# Designing a minibinder against a MEDS domain-containing protein

The target is a MEDS domain-containing protein from Candidatus Nitrosotenuis uzonensis, and the sequence used here may be a single domain of it.

Target sequence: MSEQGEPVKFIQALKEKVSLVMFYEDMAYSRSLEYLFLRLGLERGQKTMYLLRDTAKNVEDHAILLGIDPSLVRSKIQVFNTTAQKREHIIQAVEAFIATQKNTPTRIILQNNEFSTEQQTDLIRIESALSELYAKNNISVLVSYDAEPLSDASFMQQVINMHDHVIFAPTFGKGLVIKTR

The site spans a target helix bearing A153, M156, Q157 and I160, and strands bearing F23, F168, L176 and I178. Around these mostly nonpolar side chains lie loops, including the stretches from A147 to D152 and from P170 to G175.

The binder has 66 residues and faces the site with two helices.

Starting design: PTPEEIRQEAMAIDAKALAFYAKFMGLFAEVHEKDGSKDTRELALRLLNLVAEFYDEILAEYERLA

A model of the two together, with the target as the first chain:
Amino acid sequence: MSEQGEPVKFIQALKEKVSLVMFYEDMAYSRSLEYLFLRLGLERGQKTMYLLRDTAKNVEDHAILLGIDPSLVRSKIQVFNTTAQKREHIIQAVEAFIATQKNTPTRIILQNNEFSTEQQTDLIRIESALSELYAKNNISVLVSYDAEPLSDASFMQQVINMHDHVIFAPTFGKGLVIKTR
Amino acid sequence: PTPEEIRQEAMAIDAKALAFYAKFMGLFAEVHEKDGSKDTRELALRLLNLVAEFYDEILAEYERLA
Repeated sequence: MSEQGEPVKFIQALKEKVSLVMFYEDMAYSRSLEYLFLRLGLERGQKTMYLLRDTAKNVEDHAILLGIDPSLVRSKIQVFNTTAQKREHIIQAVEAFIATQKNTPTRIILQNNEFSTEQQTDLIRIESALSELYAKNNISVLVSYDAEPLSDASFMQQVINMHDHVIFAPTFGKGLVIKTR
Repeated sequence: PTPEEIRQEAMAIDAKALAFYAKFMGLFAEVHEKDGSKDTRELALRLLNLVAEFYDEILAEYERLA
């Protein structure tokens, strides 16, 4: 299951804290998997920080459309819009969020859409910071990347090696999950 | 949707998945060529094996339906 599972079933079966990286082509599919990960946290009383290029209103509206209780959306989902944000600010925001949770189990979702080769160094630094935070804190992590701009094999390898599992999520109903460590 | 529309959509979905996996198999081949580490090679072989199993499932499905 954990190495060969379909992504939906894999995420639904998660029991312990975990660090995941996902590569996708279809944003609707990736968003659905990200919301599934988030919903699992809600069922366990866990707050989620969702870092993406989108507004809190749009994220919250989509969560409500998917059937998540509006009061839970407001209280358990913290949106950080990454548009025009520098690496240091993203890392600081995650650190601040974790500090406010005082070791209660929490979740971090970081979606990386439309990234350039120039941004890869910053992404590796963010990934390294998240890896350290994951090791030292009671958090689960899901980082997602649009596969379309991905062409650097070394970047792919470095990112994959920082997580417990890699999810290959091409389109609805398809995908592979591989344990990396 | 009609039965033929469902079949065409399933074929398109399978084709997208195979193309996506082929991209990553290519990237893993590049990594292996530059970095022959045992861990990197093992990850590449796991992906290859899973894709081969997926391909065999697709072929078996289409043979059964034919």

All structures and binding outcomes described here come from computation, and none has been measured in an experiment. Each step makes one or more replacements in the current lead, meaning the best design so far, and is judged against it. Replacements always refer to binder positions.

Step 1. As far as binding the target goes, K23Y+L27N is predicted to be detrimental. In the binder's first helix, K23 hydrogen-bonds to the backbone of target A147, E148 and L150, whereas tyrosine keeps only the bond to L150 and leans against target M156. Asparagine at 27 still meets target A153 and M156 but gives up leucine's contacts with L150 and S151. Both replacements thin the hold on the same target loop, which may explain the decline. The starting design remains the current lead.

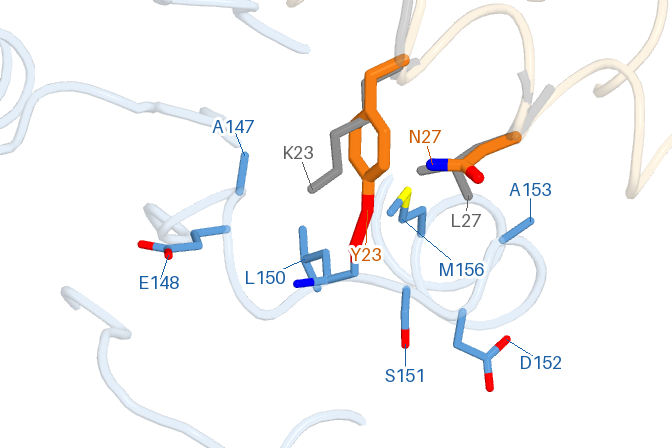
K23Y+L27N beside target A147, E148, L150, A153 and M156, with old side chains in gray, new ones in orange and target residues in blue. Dashes in these pictures mark polar contacts in a single prediction; the text follows the consensus of the predictions, so the two can differ.

Step 2. Carrying F20R+F24H, the binder is expected to attach to the target much less firmly. Binder F20 nestles among target F23, Y24, F168, P170 and their neighbors, and binder F24, a turn along the first helix, meets target F23, A147, L150, M156 and F168. The variant cannot be placed reliably, so its contacts are unknown. Burying charged or polar groups in this greasy patch is plausibly costly, and the pair is dropped.

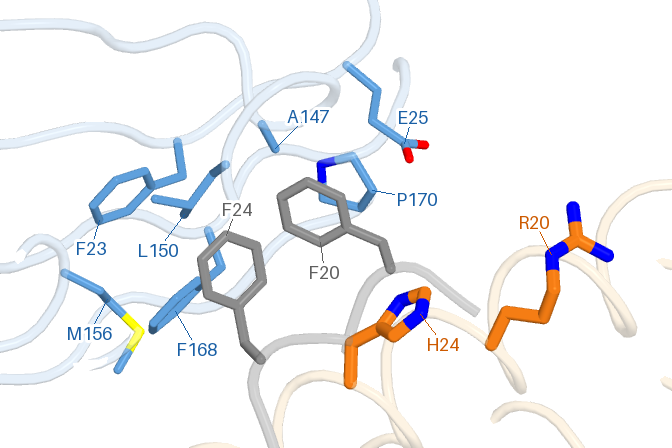
F20R+F24H laid onto the earlier design's pose, near target F23, L150, M156, F168 and P170.

Step 3. Relative to the current lead, K23A+V31I seems in the prediction to strongly disfavor complex formation. Alanine cannot supply lysine's hydrogen bonds to the target loop, and isoleucine adds bulk where binder V31 rests against target A153 and Q157. No dependable arrangement of the complex emerges. Losing the lysine is the more drastic chemical change, but its share of the damage is not isolated. Neither replacement is kept.

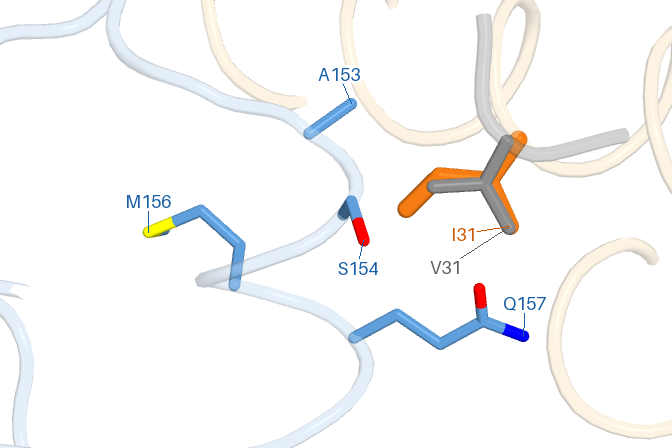
V31I beside target A153, S154, M156 and Q157.

Step 4. K23F+F24V renders the binder far less potent in computed binding. Phenylalanine at 23 has no side-chain donor for the target backbone, and valine at 24 is much shorter than the ring that reaches target L150, M156 and F168. With the variant's position again uncertain, these are only chemical inferences. The current lead stands.

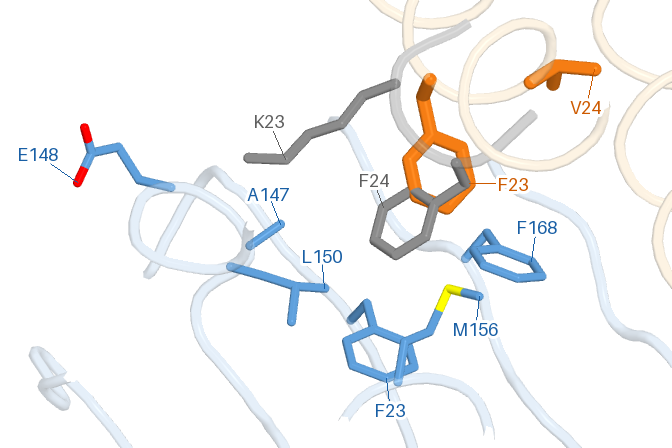
K23F+F24V laid onto the earlier design's pose, near target F23, A147, E148, L150, M156 and F168.

Step 5. The binder is altered by T40Y+F54Y, and its predicted grip is thereby tightened. Both positions lie in the second helix. At 40, a hydrogen bond to target Q157 gives way to a ring lying against target M1, M156 and Q157, while Y54 touches target K174 as the phenylalanine does. Elsewhere, binder D39 and L43 pick up target M1, and binder I13, D14 and A17 let go of K174. Either tyrosine could be responsible for the gain, and both enter the current lead.

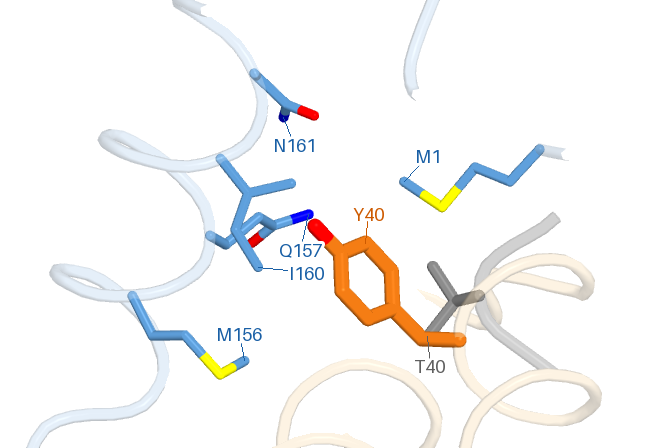
T40Y near target M1, M156, Q157 and I160, with the old binder laid onto the new pose.

Step 6. Introduce I13T and what you get is an improvement in modelled binding. This first-helix position rests on target T171 before and after, so the contacts do not explain the gain. A smaller, more polar side chain may simply suit the edge of the interface. T13 is carried forward.

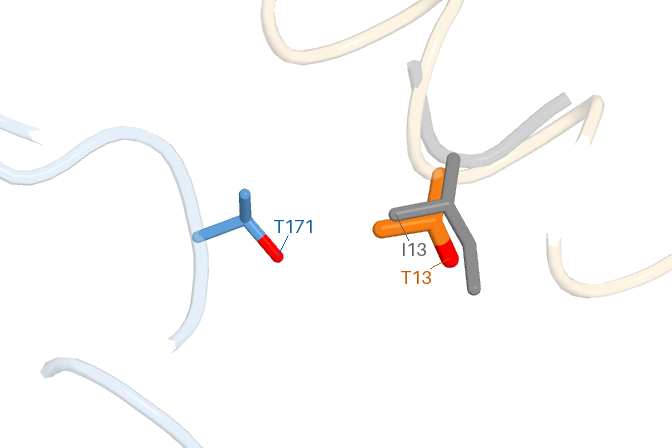
I13T beside target T171.

Step 7. Where target binding is concerned, K23R+K34N is computed to be detrimental. Arginine preserves the hydrogen bonds to the backbone of target A147, E148 and L150 and adds packing against A147 and E148. Binder K34, at the end of the first helix, only grazes target S154, and asparagine there finds no lasting partner. The contacts offer no clear cause for the decline, and the pair is set aside.

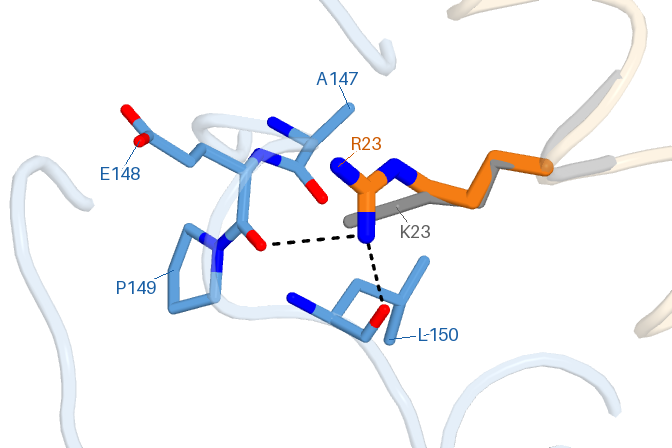
K23R beside target A147, E148, P149 and L150.

Step 8. With V31Y+Y40V, the binder is predicted to attach less firmly. Tyrosine at 31 adds target S154 to the existing contacts with A153 and Q157, while valine at 40 keeps Q157 but no longer reaches M1 or M156. Binder D35 loses its hydrogen bond to Q157, although binder D14 regains its salt bridge with target K174. A large ring at 31 may sit awkwardly against the target helix, but its effect cannot be separated from the valine's. The current lead is unchanged.

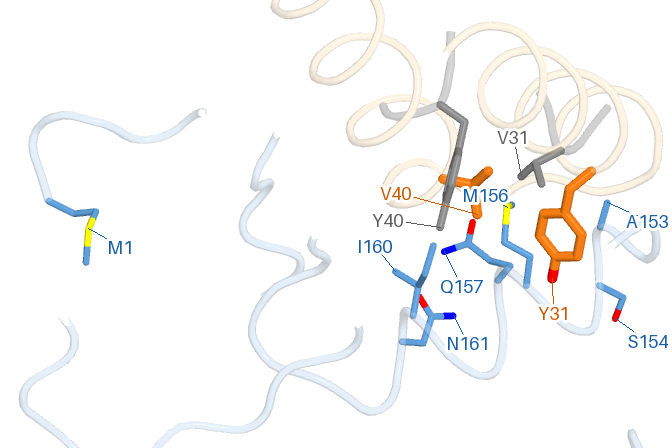
V31Y+Y40V near target M1, A153, S154, M156 and Q157.

Step 9. Compared with the current lead, F20W+F24L appears to disfavor modelled complex formation sharply. Tryptophan retains the partners of binder F20 except target A169. Leucine at 24 keeps only target F168, losing F23, A147, L150 and M156. Both new side chains are hydrophobic, which suggests that shape matters in this patch as well as greasiness. The pair is discarded.

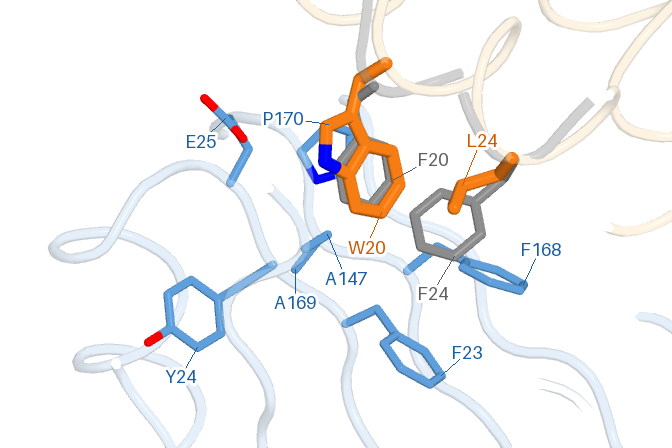
F20W+F24L among target F23, Y24, E25, A147, F168 and P170.

Step 10. D35S+Y40T makes the binder far more potent in predicted binding. Serine, in the loop between the binder's helices, gives up aspartate's hydrogen bond to target Q157. Position 40 returns to threonine, touching Q157 but no longer target M1 or M156. The binder also shifts on the target: its T13 and A17 now meet target K174, and its D14 forms the salt bridge with that lysine, while some contacts with target A169, T171 and G175 lapse. The new seating may underlie the gain, though the same K174 contacts appear in step 8 without a net benefit. Both replacements join the current lead.

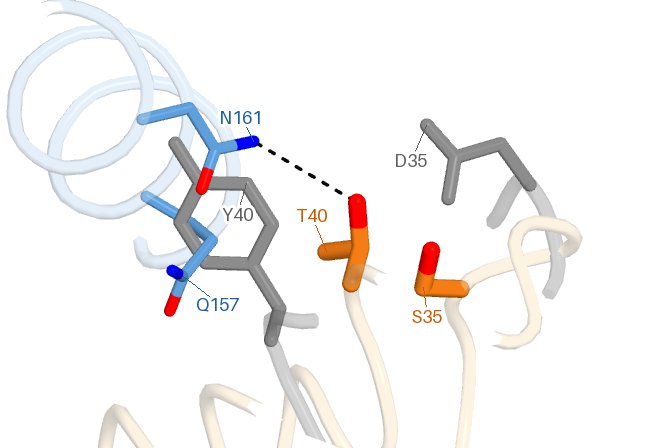
D35S+Y40T near target Q157 and N161, with the old binder laid onto the new pose.

Step 11. As far as computed binding goes, D56N is about neutral. Neither side chain at this second-helix position engages the target consistently, so removing the charge probably matters little to the interface. The current lead keeps D56.

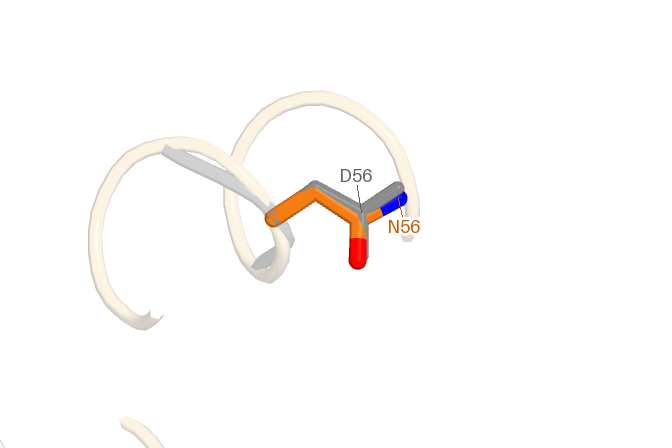
D56N, with no target residue close enough to be drawn.

Step 12. Carrying L50A, the binder is expected to attach with roughly equal firmness. Leucine in the second helix touches target I178, and alanine still does. The longer side chain seems dispensable, but trimming it brings no advantage, so L50 stays.

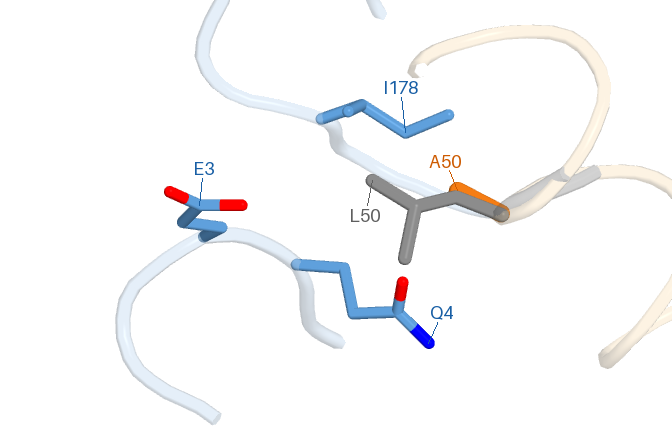
L50A near target E3, Q4 and I178.

Step 13. Relative to the current lead, L47E seems to leave predicted complex formation essentially unaffected. Leucine in the second helix lies against target I160 and I178, whereas glutamate hydrogen-bonds to target Q157. Binder T40 loses its contact with Q157, and binder V51 its contact with target F168. The new polar bond may offset the lost packing. L47 is retained.

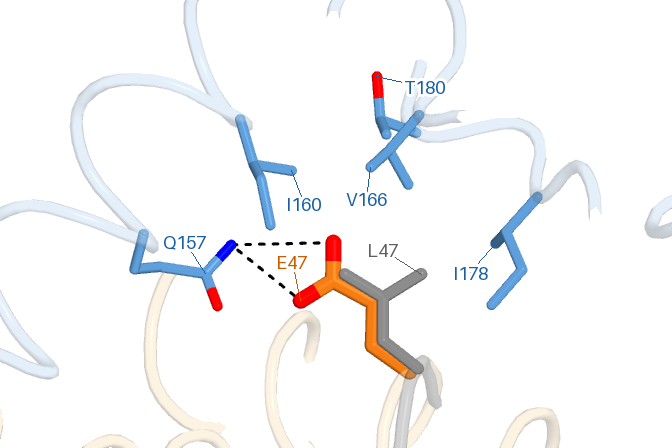
L47E near target Q157, I160, V166, I178 and T180.

Step 14. Y21V+L27F renders the binder neither clearly more nor clearly less potent in modelled binding. Binder Y21, in the first helix, lies against target F168, P170 and L176 and hydrogen-bonds to the backbone of K174 and L176, all of which valine forfeits. Phenylalanine at 27 keeps target L150, A153 and M156 and adds S151. Either the replacements compensate for each other or Y21 contributes less than its contacts suggest. Neither is adopted.

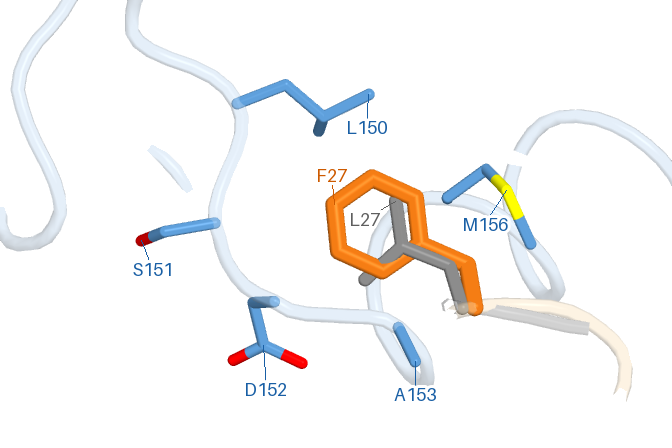
L27F beside target L150, S151, D152, A153 and M156.

Step 15. The binder is altered by R41K, and its computed grip stays about as it is. This second-helix replacement conserves the positive charge, and neither residue has a stable partner on the target. R41 remains.

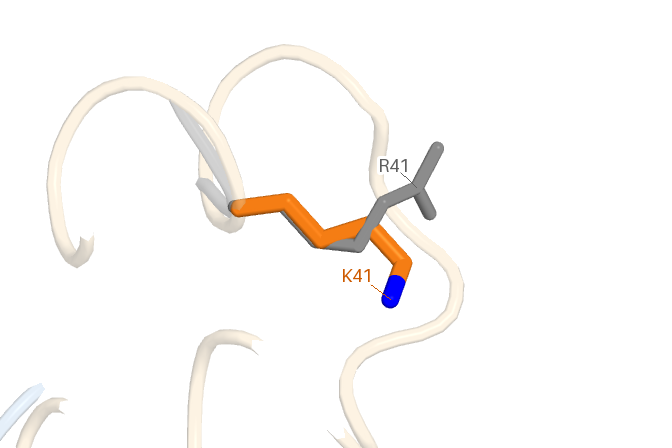
R41K, with no target residue near enough to be shown.

Step 16. Introduce F24T and what you get is no appreciable shift in predicted binding. Threonine holds on to target F168 alone, and neighboring binder F20 loses target F23 and Y24, while binder I58 gains target K174. The contacts do not readily explain this tolerance. It cautions against blaming position 24 alone for steps 2, 4 and 9, although those start from earlier leads. The current lead keeps F24.

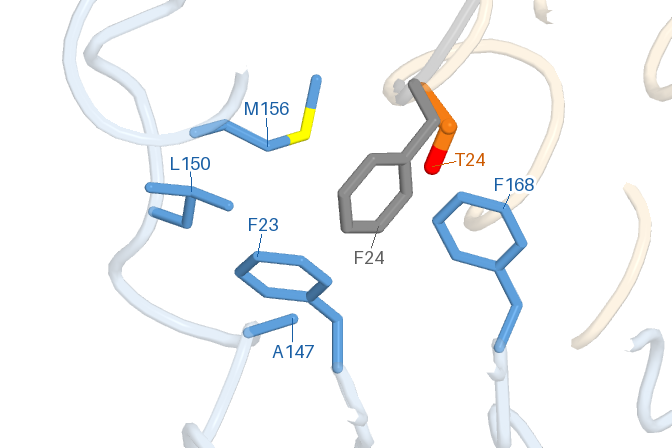
F24T among target F23, A147, L150, M156 and F168.

Step 17. For binding the target, E30L+V31N is predicted to be severely detrimental. Both first-helix positions keep their partners, target A153 for position 30 and A153 and Q157 for position 31. Farther off, binder K23 loses its bond to the backbone of target E148, and binder Y21 trades its backbone bonds to target K174 and L176 for one to G175. A polar amide may fit poorly where valine meets the target helix, but losing the glutamate could matter too. The pair is rejected.

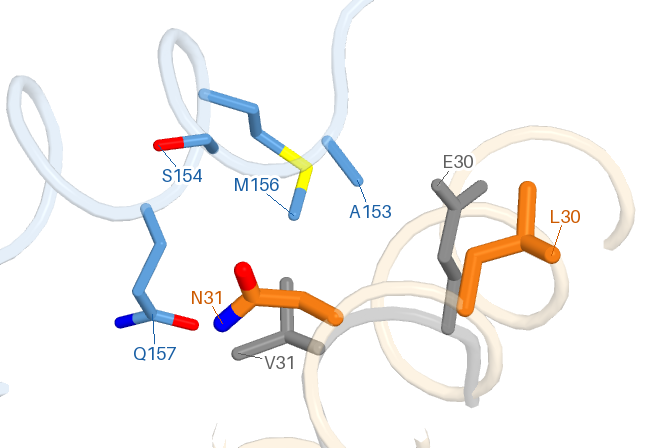
E30L+V31N beside target A153, S154, M156 and Q157.

The best design overall is the one from step 10. It differs from the start by I13T+D35S+F54Y, position 40 having returned to threonine. It is predicted to bind far better than the starting design, and its interface is modelled with confidence.

Final design: PTPEEIRQEAMATDAKALAFYAKFMGLFAEVHEKSGSKDTRELALRLLNLVAEYYDEILAEYERLA

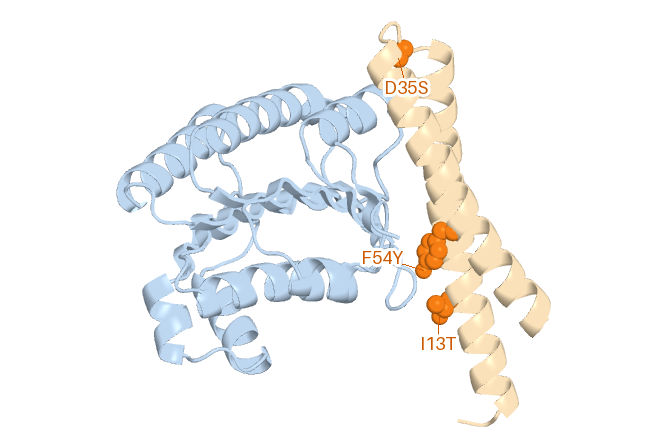
The whole final complex, with the target in pale blue, the binder in pale orange and the side chains that differ from the start as orange spheres.

The predictions favor a binder whose first helix covers the target's nonpolar patch around F23, L150, M156 and F168 with its own F20, F24, L27 and F28, while its K23 bonds to the backbone of the adjacent target loop. Phenylalanine at 20, lysine at 23 and a compact valine at 31 are the safest choices. Every variant that changes one of them fares worse, even with a similar side chain, although each also carries a second replacement.

Around that center, the predictions favor threonine at 13, the only gain traced to a single replacement, and the small polar pair of S35 and T40. In the best design, target K174 forms salt bridges with binder D14 and E61 and is flanked by binder T13, A17 and Y54, though the separate value of that tyrosine is untested. Binder positions 24, 41, 47, 50 and 56 each tolerate the single replacement tried, as 21 and 27 do their paired ones. The combinations most worth avoiding are those that change 20 and 24 together, put a nonpolar residue at 23 alongside another interface change, or place leucine at 30 with asparagine at 31.